# A nanobody against a Novosphingobium antibiotic biosynthesis monooxygenase

Target, antibiotic biosynthesis monooxygenase from Novosphingobium: MTFAKQYVLTAAEDKVTDLKLALLALAIRVRSIPGASGVEVLQDRDDPANFLFIEHWDSAEAHQSGGKLLGKEAFAPIMGAIGAPPKAYSLDSLMD

Starting nanobody, numbered sequentially along the chain: EVQLVESGGGLVQAGGSLRLSCVASGIDVEISRMAWYRQPPGNERDWVATIFSKWIEYADSVKGRFTVSRDNAKNTLYLQMNSLEPEDTATYYCWDNFLDIWGQGTLVTVSS

All structures and binding outcomes here are computed predictions, with no experimental measurement behind them.

## CDR1 and CDR2 at the target's Met79 and Pro86

The first variant combined G26H and R33H in CDR1. The binder's Gly26 had grazed target Lys68, and its Arg33 had hydrogen-bonded to the backbone of target Pro86. Judged against the starting design, the pair conferred essentially no change in predicted binding. His26 remained peripheral and His33 kept the hydrogen bond, suggesting that either side chain could serve as the donor. The starting design remained the running best.

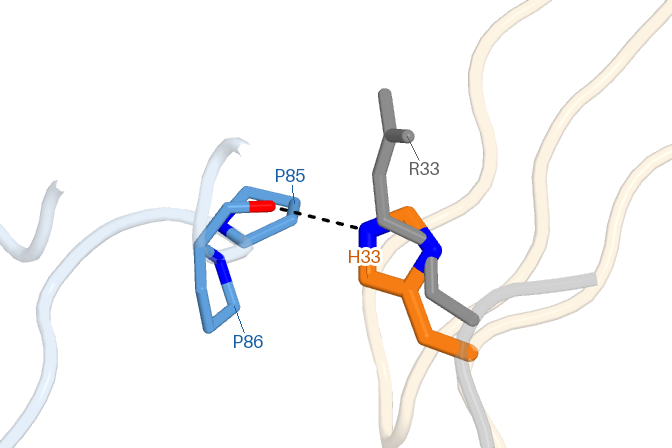
R33H beside target Pro85 and Pro86, with the old side chain in gray, the new one in orange and the target's residues in blue. These views use one predicted model apiece and draw its polar contacts as dashes; the description keeps to bonds found in a majority of the models.

Next came I31P and F52L. The binder's Ile31 had packed against target Lys72 and Phe75, and its Phe52, in CDR2, against target Met79, Ile82, Pro85 and Pro86. Predicted affinity fell, and the model could not place the binder reliably. Proline may have distorted CDR1, or leucine may have covered too little of the hydrophobic patch.

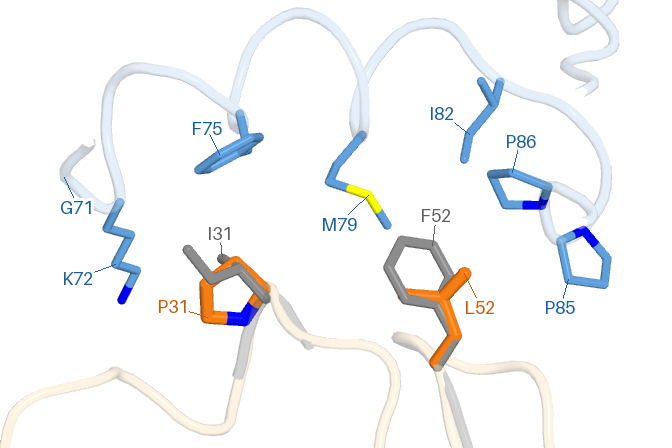
F52L and I31P, with target Lys72, Phe75, Met79, Ile82, Pro85 and Pro86.

I31W was paired with S53P, altering the binder's contact with target Lys72 and Phe75 along with a serine that only brushed target Met79. The combination appeared strongly detrimental to predicted binding. No trustworthy complex emerged, so crowding by tryptophan and loop strain from proline both remained conjectures.

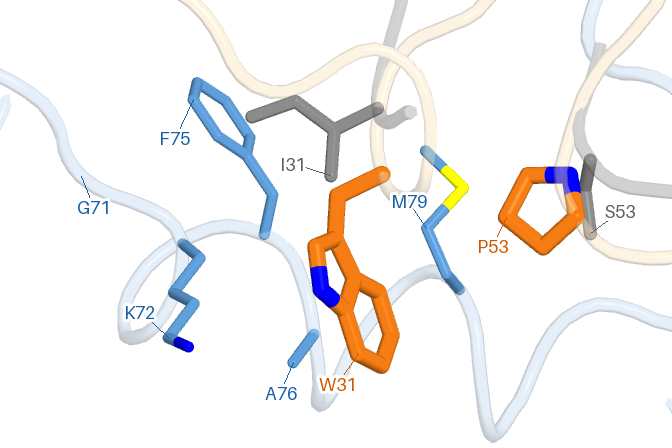
I31W and S53P near target Lys72, Phe75 and Met79.

F52M and I101K replaced the binder's ring on the Met79 patch and a CDR3 isoleucine that had rested on target Gln64. Against the running best, they conferred greatly diminished binding in the prediction, and the docking became uncertain. A flexible methionine might substitute poorly for a flat ring, but the new charge could also have been responsible.

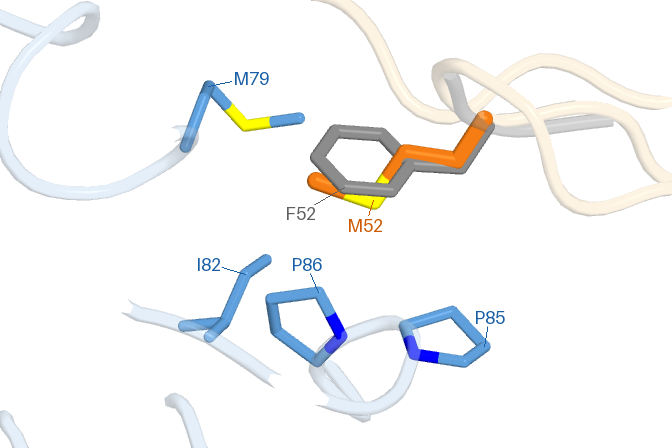
F52M with target Met79, Ile82, Pro85 and Pro86.

## CDR3 at the target's strands, and the CDR2 patch

N97G removed the side chain of binder Asn97, which had hydrogen-bonded to the backbone of target Ala88 while its own backbone bonded to target Lys5. Predicted affinity held steady, and the mutation was not kept. Gly97 retained the Lys5 bond but lost Ala88, and binder Arg33 let go of target Pro86. The asparagine side chain apparently contributed little overall.

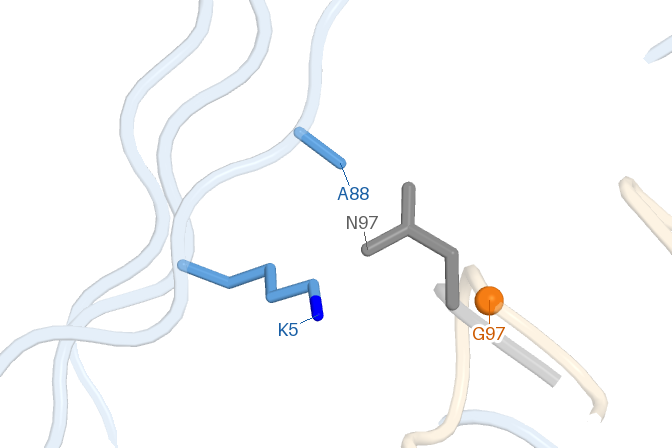
N97G with target Lys5 and Ala88.

F52L returned alongside I101L, changing the binder residues that had packed on the target's Met79 patch and Gln64. The pair appeared detrimental to computed binding, with no dependable pose. Since leucine is a conservative replacement for isoleucine, the missing ring was the likelier cause, though it was not isolated.

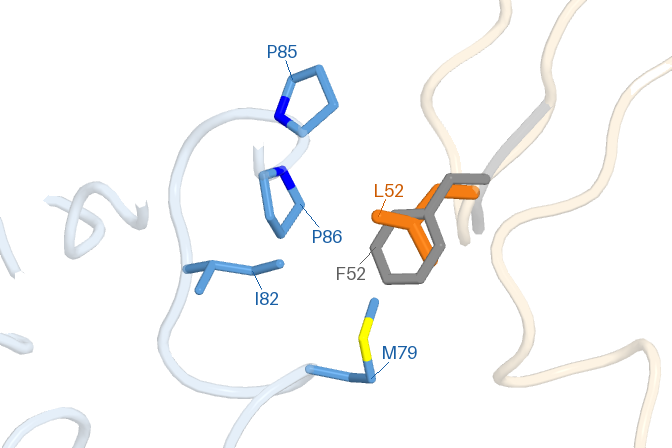
F52L with target Met79, Ile82, Pro85 and Pro86.

G26Y and F52R changed the binder's glycine near target Lys68 and, again, its phenylalanine on the Met79 patch. Compared with the running best, they conferred much weaker predicted binding, and the binder's position was unresolved. Arginine would have put a charge on a nonpolar surface, a plausible penalty whatever the tyrosine did.

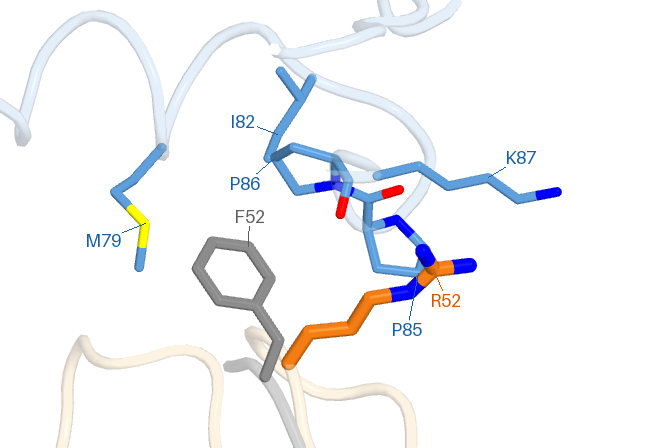
F52R laid onto the earlier design's pose, with target Met79, Ile82, Pro85, Pro86 and Lys87.

R33H was then combined with N97Q, at the binder positions that had hydrogen-bonded to the backbones of target Pro86 and Ala88. Predicted affinity rose, and this became the running best. His33 kept its bond, while Gln97 held target Lys5 through its backbone and now packed on Ala88 instead of bonding to it. Elsewhere, binder Ile31 reached target Met79, and the backbone of binder Asp100 bonded to target Gln64. The longer amide may have fitted the strand better, but the gain belonged to the pair.

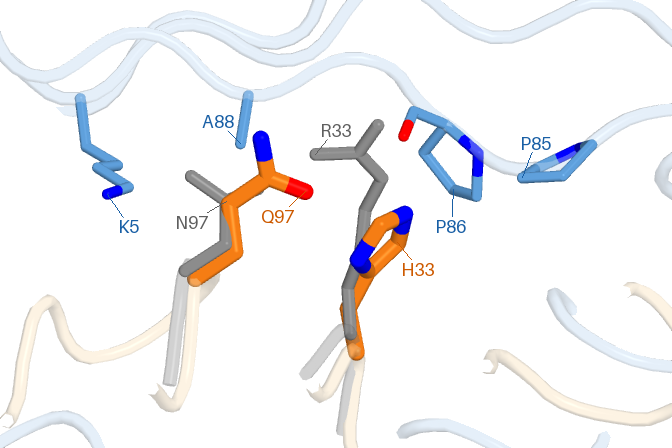
N97Q and R33H with target Lys5, Pro85, Pro86 and Ala88.

F52G came with L99I. Besides the ring on the Met79 patch, this replaced binder Leu99, which had packed on target Gly67 and made a backbone hydrogen bond to target Gln64. The variant appeared severely detrimental to predicted binding and could not be docked with confidence. Glycine would have left the patch bare, and a β-branched isoleucine may also have fitted poorly against the helix.

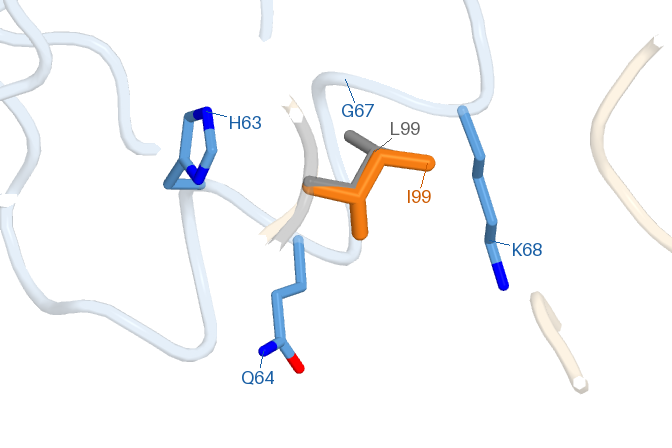
L99I laid onto the earlier design's pose, with target His63, Gln64, Gly67 and Lys68.

G26N and F98L altered the glycine near target Lys68 and binder Phe98, which had packed on target Tyr7 and Pro86 and bonded through its backbone to target Lys5 and His63. Judged against the running best, they conferred diminished predicted binding. Asn26 stayed marginal. Leu98 kept the backbone bonds and Tyr7 but no longer reached Pro86, and binder Asp100 lost its bond to target Gln64.

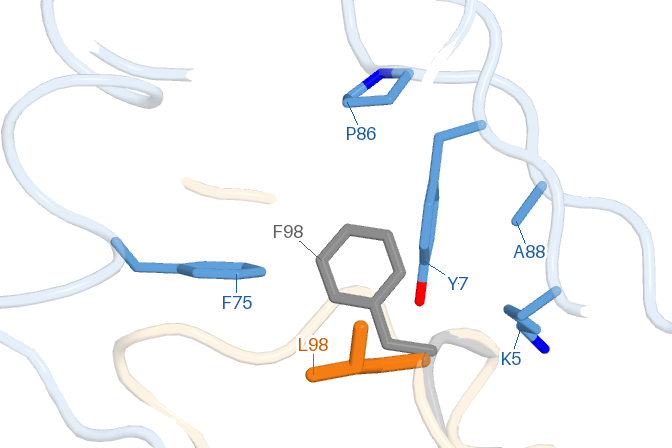
F98L with target Lys5, Tyr7, Phe75, Pro86 and Ala88.

F98L was also tried alone, removing the binder's ring from between target Tyr7 and Pro86. Modelled affinity fell. Leu98 packed only on Tyr7, and this time its backbone bonds disappeared as well. Both variants lost the Pro86 contact, suggesting that leucine was too small to bridge the site.

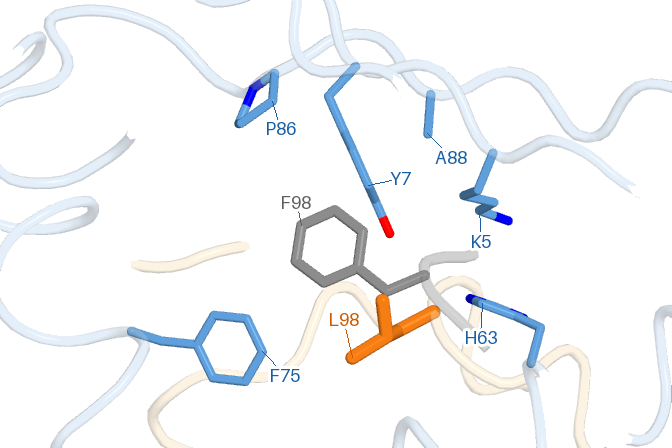
F98L with target Lys5, Tyr7, His63, Phe75, Pro86 and Ala88.

## The helical face around the target's Gln64 and Lys72

I31F was joined with L99V. Binder Ile31 by now lay against target Gly71, Lys72, Phe75 and Met79, and binder Leu99 against target Gln64 and Gly67. The pair appeared inconsequential for predicted binding and was not carried forward. Phe31 traded Gly71 for target Ala76, Val99 scarcely reached the helix, and binder Asp28 lost its salt bridge to Lys72. Gains and losses may have cancelled.

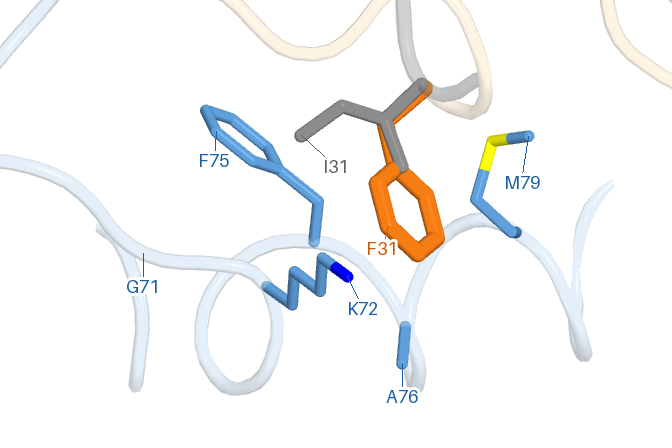
I31F with target Gly71, Lys72, Phe75, Ala76 and Met79.

E30D shortened binder Glu30, which had packed on target Lys72 and formed a salt bridge with it. Relative to the running best, it conferred no real change in predicted binding, and glutamate stayed. Asp30 made the same contacts, presumably because the flexible lysine could meet a carboxylate at either length.

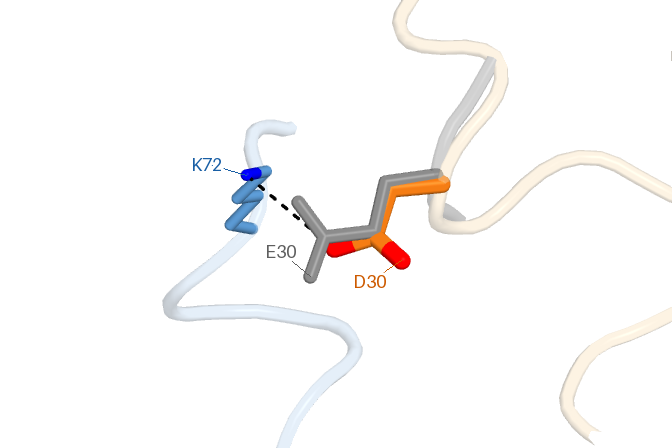
E30D with target Lys72.

L99F enlarged the binder residue that had packed on target Gly67 and bonded through its backbone to target Gln64. Predicted affinity rose, giving a new running best. Phe99 spread across target His63, Gln64 and Gly67, and binder Gln97 gained a hydrogen bond to the backbone of target Ala88. Glycine leaves a flat opening on a helix, and covering it with a ring seemingly outweighed the loss of the backbone bonds to Gln64 and of binder Asp28's salt bridge.

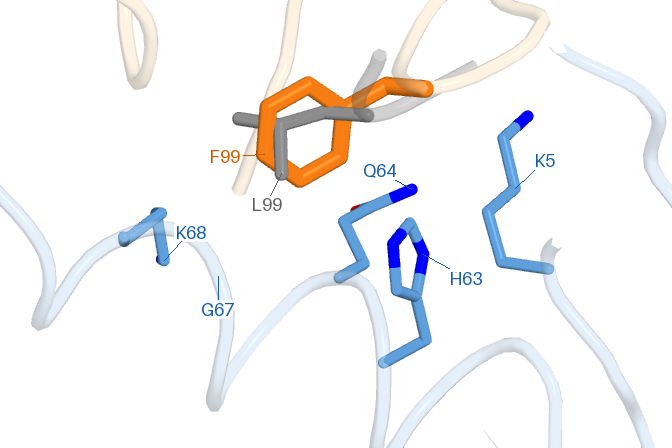
L99F with target Lys5, His63, Gln64, Gly67 and Lys68.

E30Q and F99K changed the binder's acid at target Lys72 and its new ring over target His63, Gln64 and Gly67. Together they appeared detrimental to predicted binding. Gln30 made a hydrogen bond in place of the salt bridge, and Lys99 bonded to the backbone of His63 and Gln64 but left Gly67 uncovered. New polar contacts evidently did not repay the lost ring, the lost charge pair, or both.

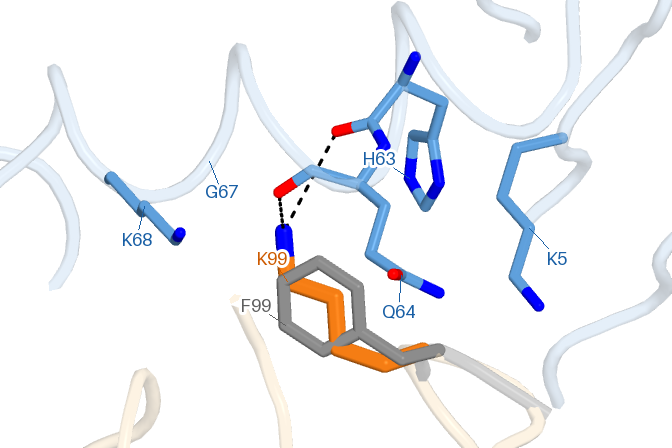
F99K with target Lys5, His63, Gln64, Gly67 and Lys68.

## The rim near the target's Met79, Gly71 and Pro86

S53D was combined with the reversion Q97N. Binder Ser53 had skimmed target Met79, while binder Gln97 had bonded to target Lys5 and both packed on and bonded to target Ala88. Against the running best, the pair conferred diminished computed binding. Asp53 packed on Met79, Asn97 kept only the Lys5 bond, and binder Phe98 came away from target Pro86. Either the shorter amide or a carboxylate beside methionine could have been costly.

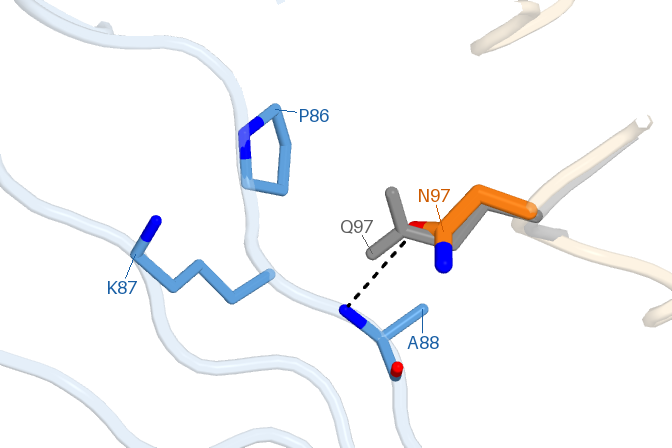
Q97N with target Pro86, Lys87 and Ala88.

S53K alone lengthened the binder's serine at the edge of target Met79. Predicted affinity fell sharply. Yet Lys53 packed on Met79 and hydrogen-bonded to its backbone, and binder Asp28 regained its salt bridge to target Lys72. Binder Phe98 did lose target Pro86, but the contacts hardly explained so large a drop.

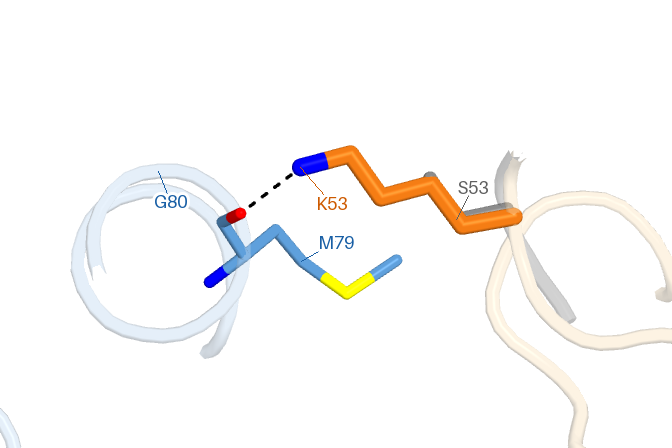
S53K with target Met79 and Gly80.

S53K was next paired with D28W, so that the binder's slight contacts with target Met79 and Lys72 both changed. The pair appeared beneficial to predicted binding and became the running best. Lys53 engaged Met79 as before, while Trp28 lay on target Gly71 and Lys72, and binder Glu30 and Ile31 ceased packing on that lysine. Tryptophan made the difference when Lys53 was present, probably by covering the exposed helix and the lysine's aliphatic stem. Whether Lys53 added anything was unknown, since D28W was never tried alone.

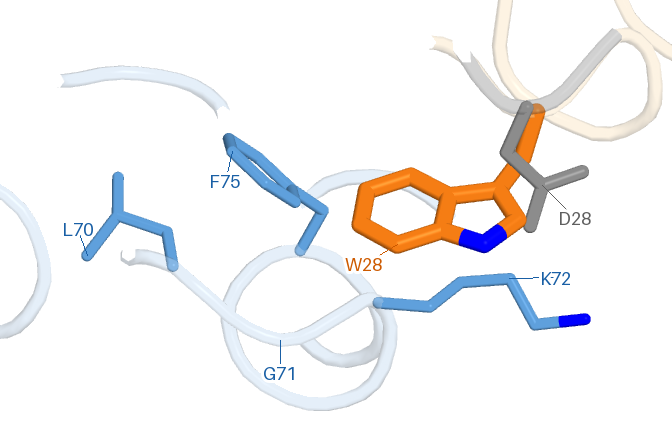
D28W with target Leu70, Gly71, Lys72 and Phe75.

H33R restored the original arginine in place of binder His33, which had packed on target Pro85 and bonded to the backbone of target Pro86. Judged against the running best, it conferred diminished predicted binding. Arg33 made the same contacts, but binder Trp55 lost target Ile82 and binder Val2 lost target Gln64. The compact histidine may have allowed better seating in this background, although the exchange had looked neutral earlier alongside G26H.

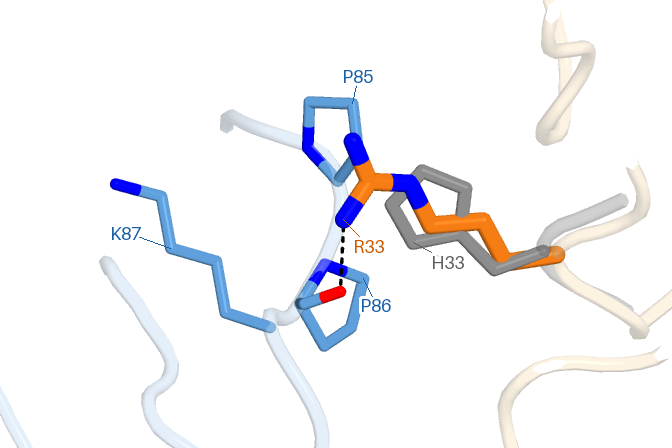
H33R with target Pro85, Pro86 and Lys87.

## What the target wants from a binder

The best design overall carried D28W, R33H, S53K, N97Q and L99F. It was predicted to bind far better than the starting nanobody, with a confidently modelled interface.

Its sequence: EVQLVESGGGLVQAGGSLRLSCVASGIWVEISHMAWYRQPPGNERDWVATIFKKWIEYADSVKGRFTVSRDNAKNTLYLQMNSLEPEDTATYYCWDQFFDIWGQGTLVTVSS

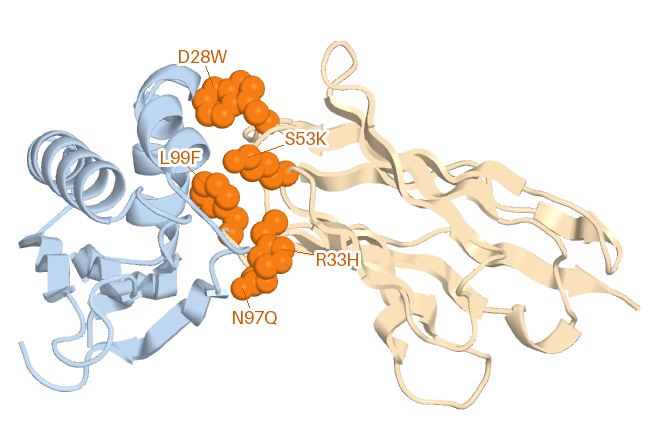
The whole final complex, with the target in pale blue, the binder in pale orange and the side chains that differ from the start as orange spheres.

The predictions favor aromatic rings on the target's nonpolar surfaces. Binder Phe98 bridged target Tyr7, Pro86 and Ala88, while Phe99 and Trp28 covered the surface around target Gly67 and Gly71, respectively. Binder Phe52 occupied the patch formed by target Met79, Ile82, Pro85 and Pro86. Every variant replacing it fared worse, though each carried another mutation. Beside it, binder Trp55 lay along target Ile82 to Pro85 and was never varied.

Around these rings, the predictions favor a hydrophobic residue at binder position 31 for target Phe75 and Met79, and histidine at 33 for the backbone of target Pro86. Glutamine at 97 against target Ala88, and an acid of either length at 30 for target Lys72, are supported more tentatively.

They argue against leucine at binder position 98, and against lysine at 53 without Trp28. Prolines at 31 or 53 and positive charges at 52, 99 or 101 also look unpromising, though these were seen only in combination. Added hydrogen bonds and salt bridges were a poor guide to predicted affinity, and broad, flat packing was a better one.